The target was bacterial ribonuclease Z, possibly a single domain of it, and the site posed a mixed chemical problem. Its helices presented the acids Glu94, Asp97, Glu100, Glu105 and Asp107 among the greasy side chains of Leu93, Met101, Ile104 and Leu108, with Phe110 in a loop beside them. A binder had to answer negative charge and cover hydrophobic surface within the same small footprint. Every structure and every outcome described here was computed, none was measured, and whether any of these designs really binds is unknown.

Target sequence: MIVKKGANYTLIKPKAKDFDTFLAEFDALYKGLNQTNLILDLSKITNNSAKNINQLLPMLKQSKLLKKSFIVVAQAINIESISNQITCTPTLLEAKDILEMEMIERDLGF

The starting minibinder met this site with two helices. On helix 1, His6, Arg7, Phe10, Tyr11, Tyr14, Phe15, Leu18, Lys21 and Val22 faced the target; on helix 2, Ile33, Leu34 and Tyr37 did. This design was the first reference.

Starting binder sequence: QERRRHRRYFYYRYFRRLLEKVAAYGGPEPLEILEEYVQQRREVAEEEDDEEEEEELEELLEEIEEERRRRA

This is the structural model for those sequences.
């Protein structure tokens, strides 16, 4: 997977097009990455099902406990089948906007 | 054009929700912090020539000032 550091986040991009291959690699490296806000750009993955996206929930819950954002970028997904605890948006631009809002909300004490 | 409309809708809606939370549960410091963020977004809207977003954010700034006066 590709790891790019931004100003307030770490951007994660799969090299593989298969979700299971990506998930195995990401799961192995997550503890080294969870001290930053995370944007997972899965737009190149070919099998982004709601079932697959929902497998990220344990790591997302841990990031929330650490007061860090965990945002997924994926397109053409049945949003109603994705857990309502997962923030999933169709574009990287929207993901960055959501991150800014989450950081503001935390800054306000919420 | 579509990008500006999408971002305007997102920021205005979110800031309004935050103002409601600050008005109900927050102290004076969160109100000042929120005002600073709304001002920053208004400046971006001005740079992008989004007059509608500018006017909406100016309305929010007026509501923030009213809330500050109500608490004084």

The first variant carried Tyr11His and Lys21Met, both on helix 1. Once they were made, the interaction with the target was predicted to be preserved, and the reference stayed. Tyr11 had hydrogen-bonded to the target's Asp97 and Glu100 and packed against Asp97 and Met101; His11 kept only Met101. Lys21 had paired with Glu105 and lain on Phe110; Met21 kept Phe110. The retained hydrophobic contacts may have offset the lost polar ones.

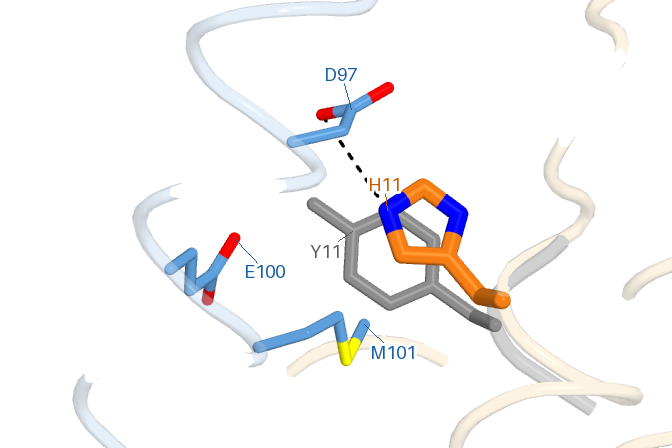
Close-up of Tyr11His near the target's Asp97, Glu100 and Met101 (blue), with the old side chain in gray and the new one in orange. Each close-up shows one of several predicted models, with close polar atoms joined by dashes; the description keeps to bonds found in a majority of the models.

Lys21Ile came next, alone. The binder with this edit was predicted to underperform the reference, which was kept. The salt bridge to Glu105 and the packing on Phe110 had no dependable replacement, because the variant's placement was uncertain. Met21 had also lacked charge, so charge alone was a poor explanation; Ile's shorter, branched shape may have suited the spot less.

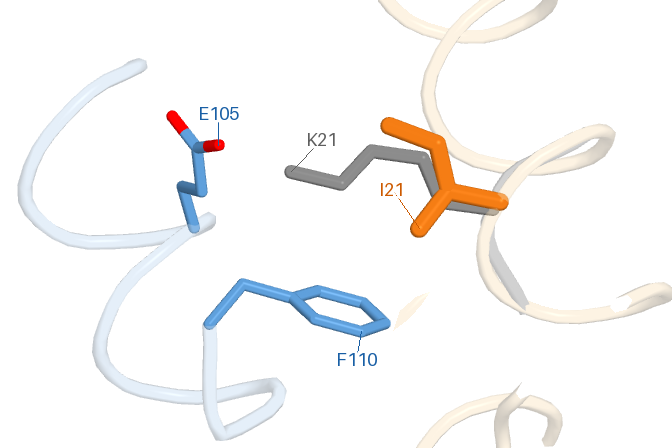
Close-up of Lys21Ile, laid onto the earlier design's pose, with the target's Glu105 and Phe110.

The next edit was Tyr37Phe, on helix 2. With it, the binder was expected to bind far less tightly, so the reference was unchanged. Tyr37 had packed on the target's Ile104 and hydrogen-bonded to Asp107. Phe keeps the ring but has no hydroxyl, and losing that polar partner for Asp107 was the likely cost. No trustworthy bound arrangement emerged to show more.

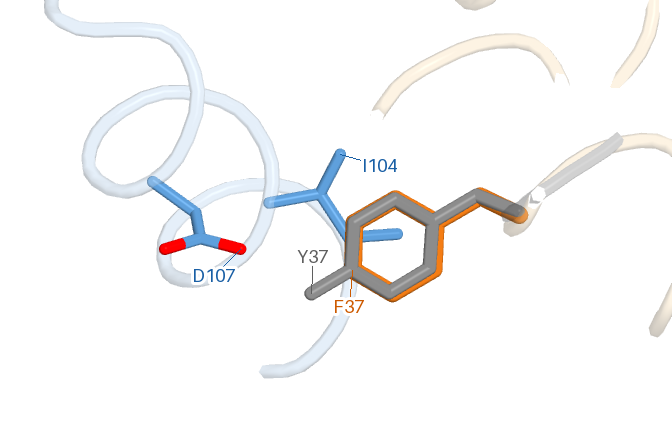
Close-up of Tyr37Phe, laid onto the earlier design's pose, with the target's Ile104 and Asp107.

Leu34Val shortened a helix 2 side chain that had rested on the target's Leu108. Consequence: much weaker predicted binding, and no change of reference. The model could not settle how this variant docked, so its new contacts were unknown. A plausible reason was that the smaller Val filled less of the space beside Leu108.

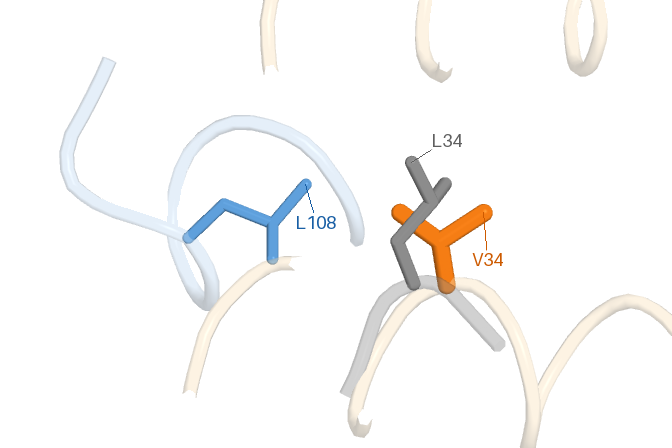
Close-up of Leu34Val beside the target's Leu108.

Lys21Gln and Tyr37Phe were then made together. The pair severely compromised predicted affinity for the target, and the reference remained. Gln21 gave up the positive charge that had met Glu105, while Phe37 again gave up the hydroxyl that had met Asp107. Tyr37Phe alone had already fared about this badly, so the share owed to Gln21 could not be told.

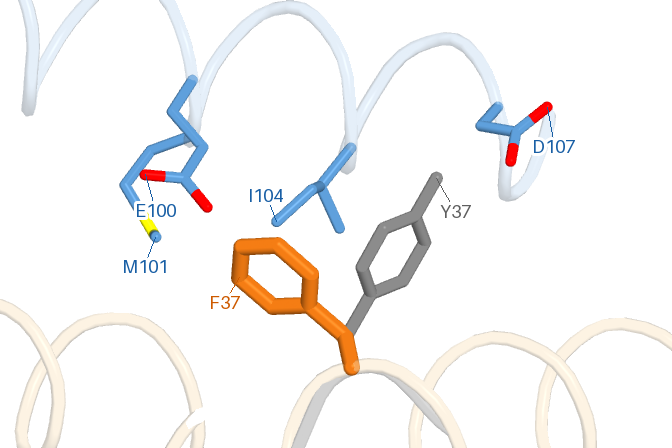
Close-up of Tyr37Phe from the paired variant, laid onto the earlier design's pose, with the target's Glu100, Met101, Ile104 and Asp107.

Pro30Phe altered the start of helix 2. This variant was predicted to bind the target worse and was not carried forward. Pro30 had made only marginal contact with the target's Leu108, so little was there to lose. The bulky aromatic ring may have been hard to accommodate, but the binding mode was too uncertain to confirm it.

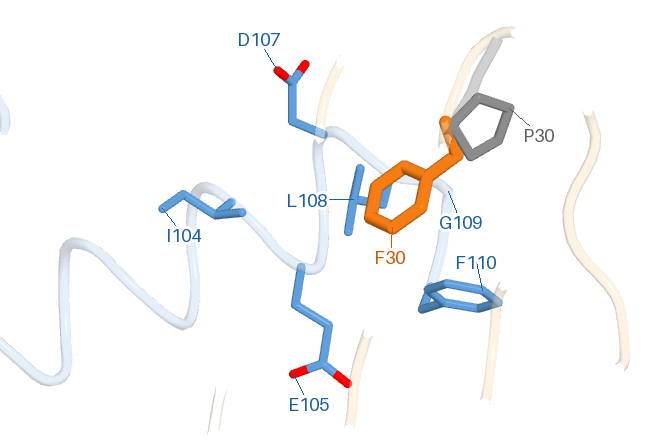
Close-up of Pro30Phe, laid onto the earlier design's pose, near the target's Ile104, Glu105, Asp107, Leu108, Gly109 and Phe110.

Tyr11Leu returned to the middle of helix 1. Once it was made, the interaction with the target was predicted to hold as in the reference, which stayed in place. The hydrogen bonds to the target's Asp97 and Glu100 disappeared, yet Leu11 still packed on Met101. As with His11, that remaining contact may have been enough in this version of the binder.

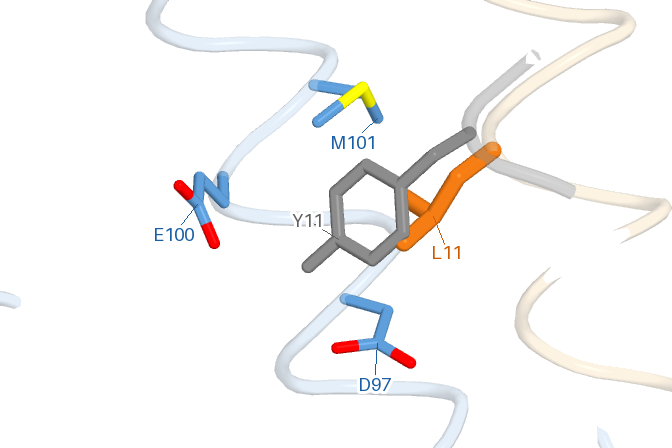
Close-up of Tyr11Leu with the target's Asp97, Glu100 and Met101.

Lys21Phe and Pro30Met formed the next variant. The binder with both was predicted to underperform the reference, so neither was kept. Lys21 had contacted Glu105 and Phe110, whereas Pro30 had only grazed Leu108. Phe21 could not form the salt bridge, which may have contributed, but the pose was unreliable and the two effects could not be separated.

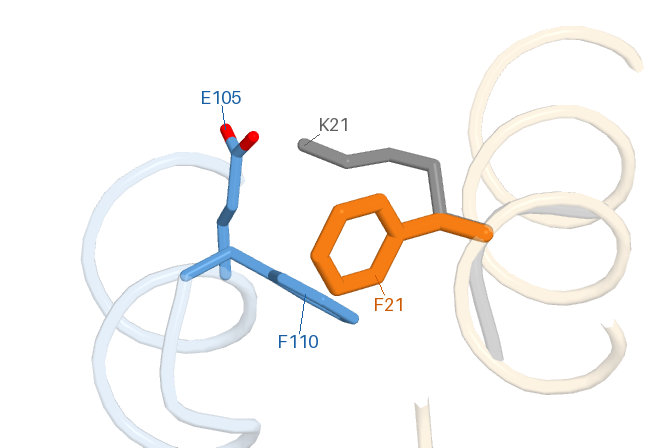
Close-up of Lys21Phe, laid onto the earlier design's pose, with the target's Glu105 and Phe110.

Arg7Asn was combined with Lys21Met. With these edits, the binder was expected to bind just as tightly, and the reference stood. Arg7 had formed a salt bridge with the target's Asp97; the shorter, neutral Asn7 scarcely reached it. Met21 again lay on Phe110 without pairing with Glu105. Its flexible, greasy chain probably helped preserve that part of the interface.

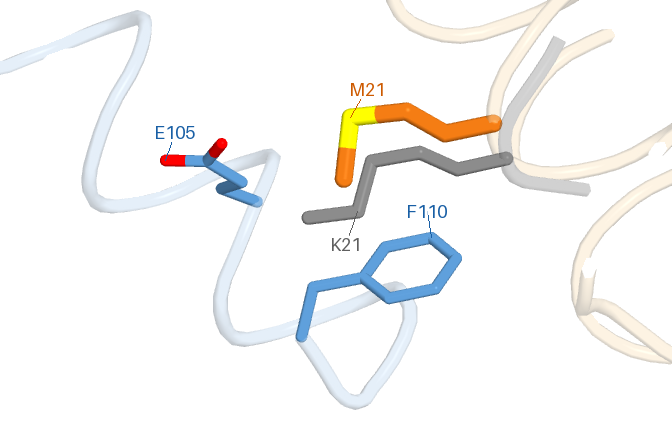
Close-up of Lys21Met with the target's Glu105 and Phe110.

Leu34Ser tested the Leu108 contact with a small polar side chain. Consequence: greatly weakened predicted binding, with the reference retained. Ser34 offered little hydrophobic surface to Leu108, a likely reason for the loss and one consistent with the result for Val34. Here too, the variant could not be placed with confidence.

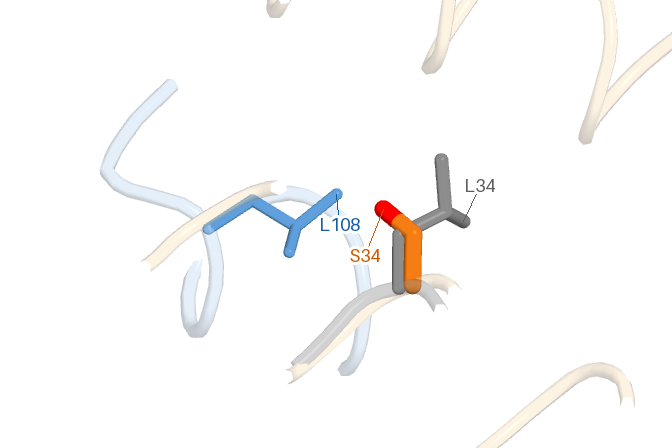
Close-up of Leu34Ser, laid onto the earlier design's pose, with the target's Leu108.

Tyr14Phe and Pro30Gln were introduced together. The pair boosted predicted affinity for the target, and this variant became the new reference. Tyr14 had hydrogen-bonded to Glu105 and to the backbone of Met101 while packing on Met101; Phe14 instead packed on Met101, Ile104 and Glu105. Gln30 now packed on Leu108, and Tyr37 gained contact with Asp107. Broader hydrophobic contact may have helped, but the edits' shares were unresolved.

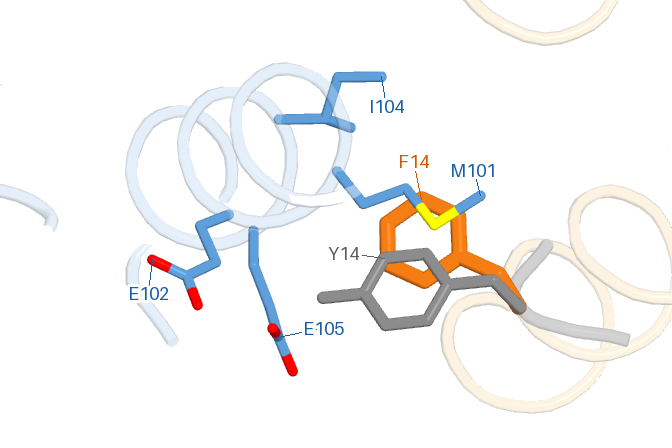
Close-up of Tyr14Phe with the target's Met101, Glu102, Ile104 and Glu105.

Arg7Leu and Val22Ala followed on the new reference. This variant was predicted to bind the target worse, and the reference did not change. Leu7 still packed on Asp97 but lost the salt bridge, and the smaller Ala22 hardly met Phe110. Either loss could have mattered. Arg3 gained packing on Leu93, while Tyr11 lost its packing on Glu100.

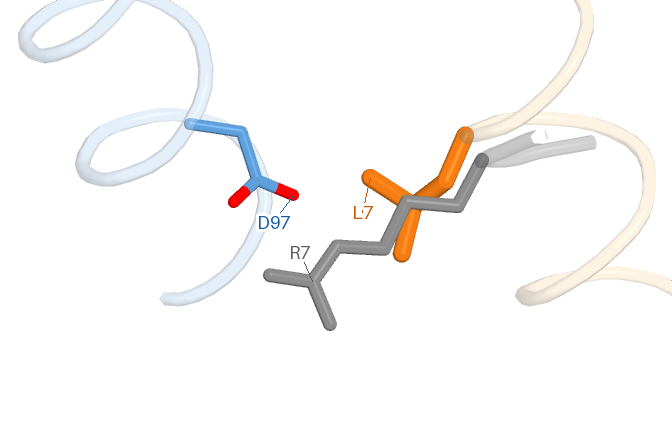
Close-up of Arg7Leu with the target's Asp97.

Phe10Leu replaced an aromatic side chain on helix 1. Once it was made, the interaction with the target was predicted to be strengthened, and the edit was carried forward. Phe10 had packed on Ile98 and Met101; Leu10 packed on Glu94 instead, and His6 gained a hydrogen bond to Glu94. The contacts did not plainly explain the gain, though a smaller side chain may have let the neighborhood settle better.

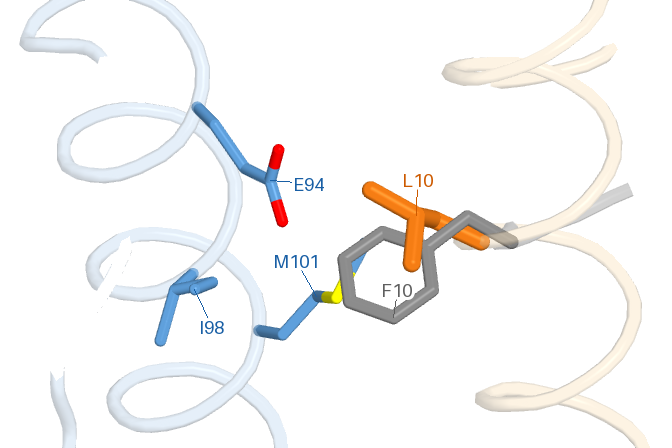
Close-up of Phe10Leu with the target's Glu94, Ile98 and Met101.

Phe14Tyr reversed one earlier change by itself. The binder with this edit was predicted to underperform the reference, so Phe14 stayed. Phe14 had packed on Met101 and Ile104, whereas Tyr14 kept only Met101. Placing a polar hydroxyl near greasy Ile104 was a likely drawback, and new contacts from His6, Arg7 and Phe15 did not make up for it.

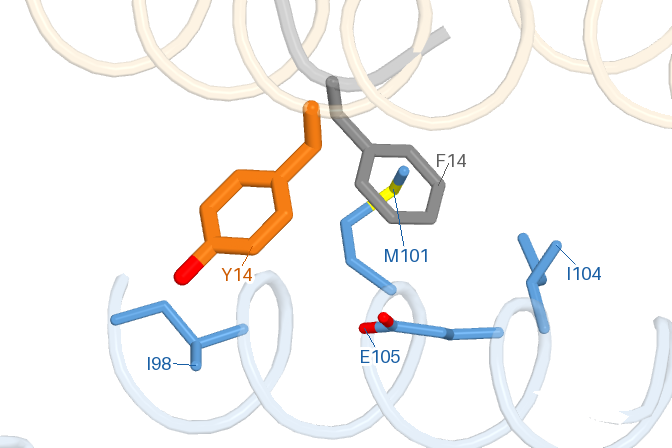
Close-up of Phe14Tyr with the target's Ile98, Met101, Ile104 and Glu105.

Ile33Leu exchanged one greasy side chain for another on helix 2. With it, the binder was expected to bind more tightly, and Leu33 entered the reference. Both residues packed on the target's Leu108, so the contacts did not account for the improvement. Leu's different branching may simply have fitted better.

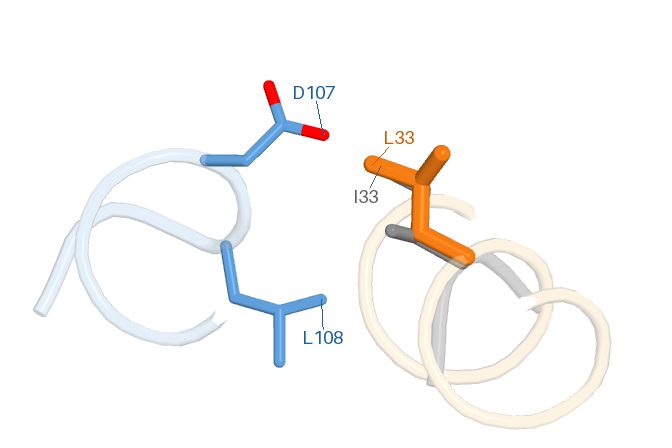
Close-up of Ile33Leu with the target's Asp107 and Leu108.

Tyr11Phe was paired with Leu33Ile, the reverse of the previous change. Consequence: far weaker predicted binding, and the reference was kept. Phe11 retained packing on Asp97, Glu100 and Met101 but lost the hydrogen bonds to both acids; Ile33 still packed on Leu108. The missing hydroxyl may have contributed, although His11 and Leu11 had been tolerated earlier, in a different version of the binder. The pair left the cause open.

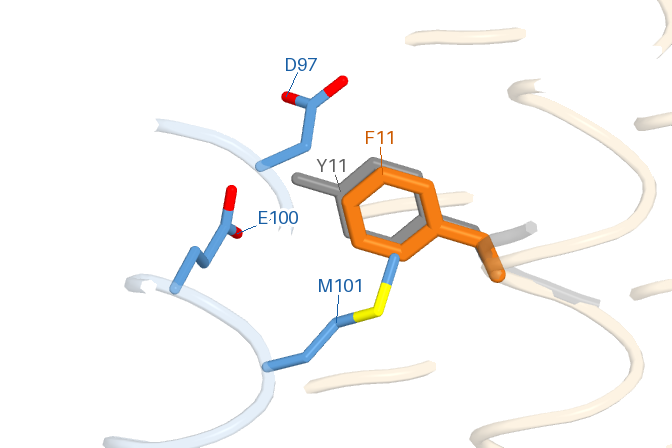
Close-up of Tyr11Phe with the target's Asp97, Glu100 and Met101.

His6Arg and Glu36Tyr came next. Together they boosted predicted affinity for the target, and both joined the reference. His6 had hydrogen-bonded to Glu94; Arg6 formed a salt bridge with it, a sensible match of opposite charges. Position 36 had no lasting target contact before or after, so any part it played was unclear. Tyr37 gained packing on Leu108, while Tyr11 lost its hydrogen bond to Asp97 and Leu18 its contact with Leu108.

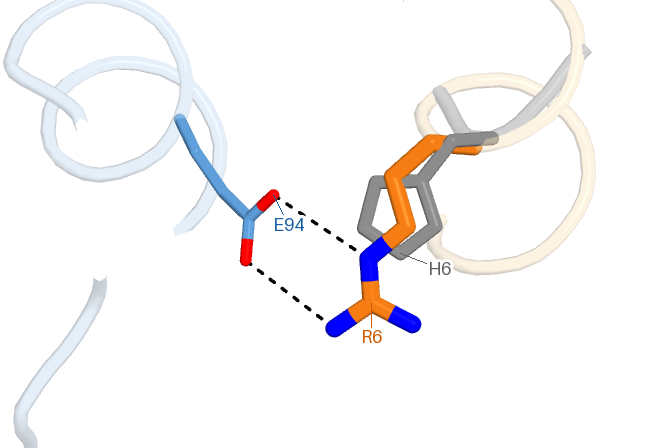
Close-up of His6Arg with the target's Glu94.

Gln39Arg changed a helix 2 residue away from the interface. This variant was predicted to bind the target about as well, and the reference stayed. Neither Gln39 nor Arg39 held a lasting contact with the target, which fits the lack of effect: the added charge apparently had no close partner.

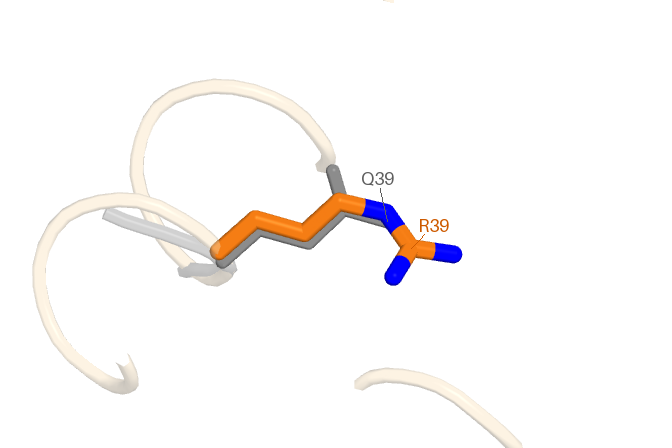
Close-up of Gln39Arg, with no target residue close enough to be drawn.

The best design overall was therefore the variant that had added His6Arg and Glu36Tyr, also carrying Tyr14Phe, Pro30Gln, Phe10Leu and Ile33Leu. It was predicted to bind far better than the starting binder, through a confidently modelled interface.

Final binder sequence: QERRRRRRYLYYRFFRRLLEKVAAYGGPEQLELLEYYVQQRREVAEEEDDEEEEEELEELLEEIEEERRRRA

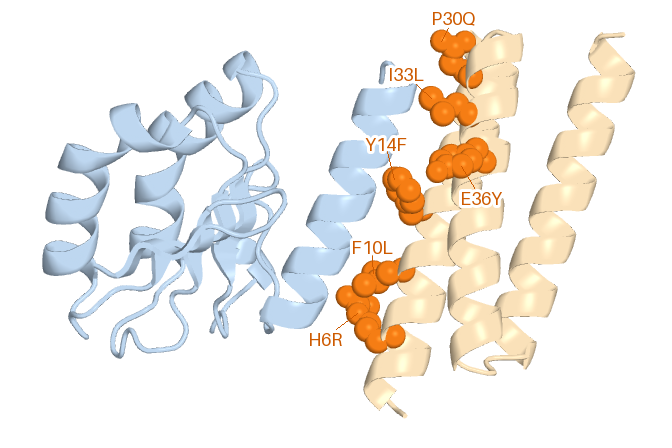
The whole final complex, with the target in pale blue, the binder in pale orange and the side chains that differ from the start as orange spheres.

Taken together, the predictions favored a binder that matched the target's acids with positive charge and its greasy surface with well-fitted hydrophobic side chains. On helix 1, Arg6 suited Glu94, though it arrived with Glu36Tyr. In the final model Arg3 paired with Asp97 and Arg17 with Glu105, but neither position was ever edited. Arg7 looked less critical, since Asn7 was tolerated alongside Met21. Position 21 favored a long, flexible side chain: Lys reached both Glu105 and Phe110, Met was tolerated in two pairs, and Ile was worse.

Phe14 was preferred to Tyr beside Met101 and Ile104, and Leu10 to Phe near Glu94. Position 11 accepted several side chains early on, but keeping Tyr was the safer choice. On helix 2, Leu34 needed its full greasy bulk against Leu108, Leu33 was favored over Ile, and Tyr37 needed its hydroxyl for Asp107. The predictions warned against shrinking or polarizing position 34, removing the hydroxyl at 37, and putting Phe at 30. Ala22 was also suspect, though it was tried only together with Leu7.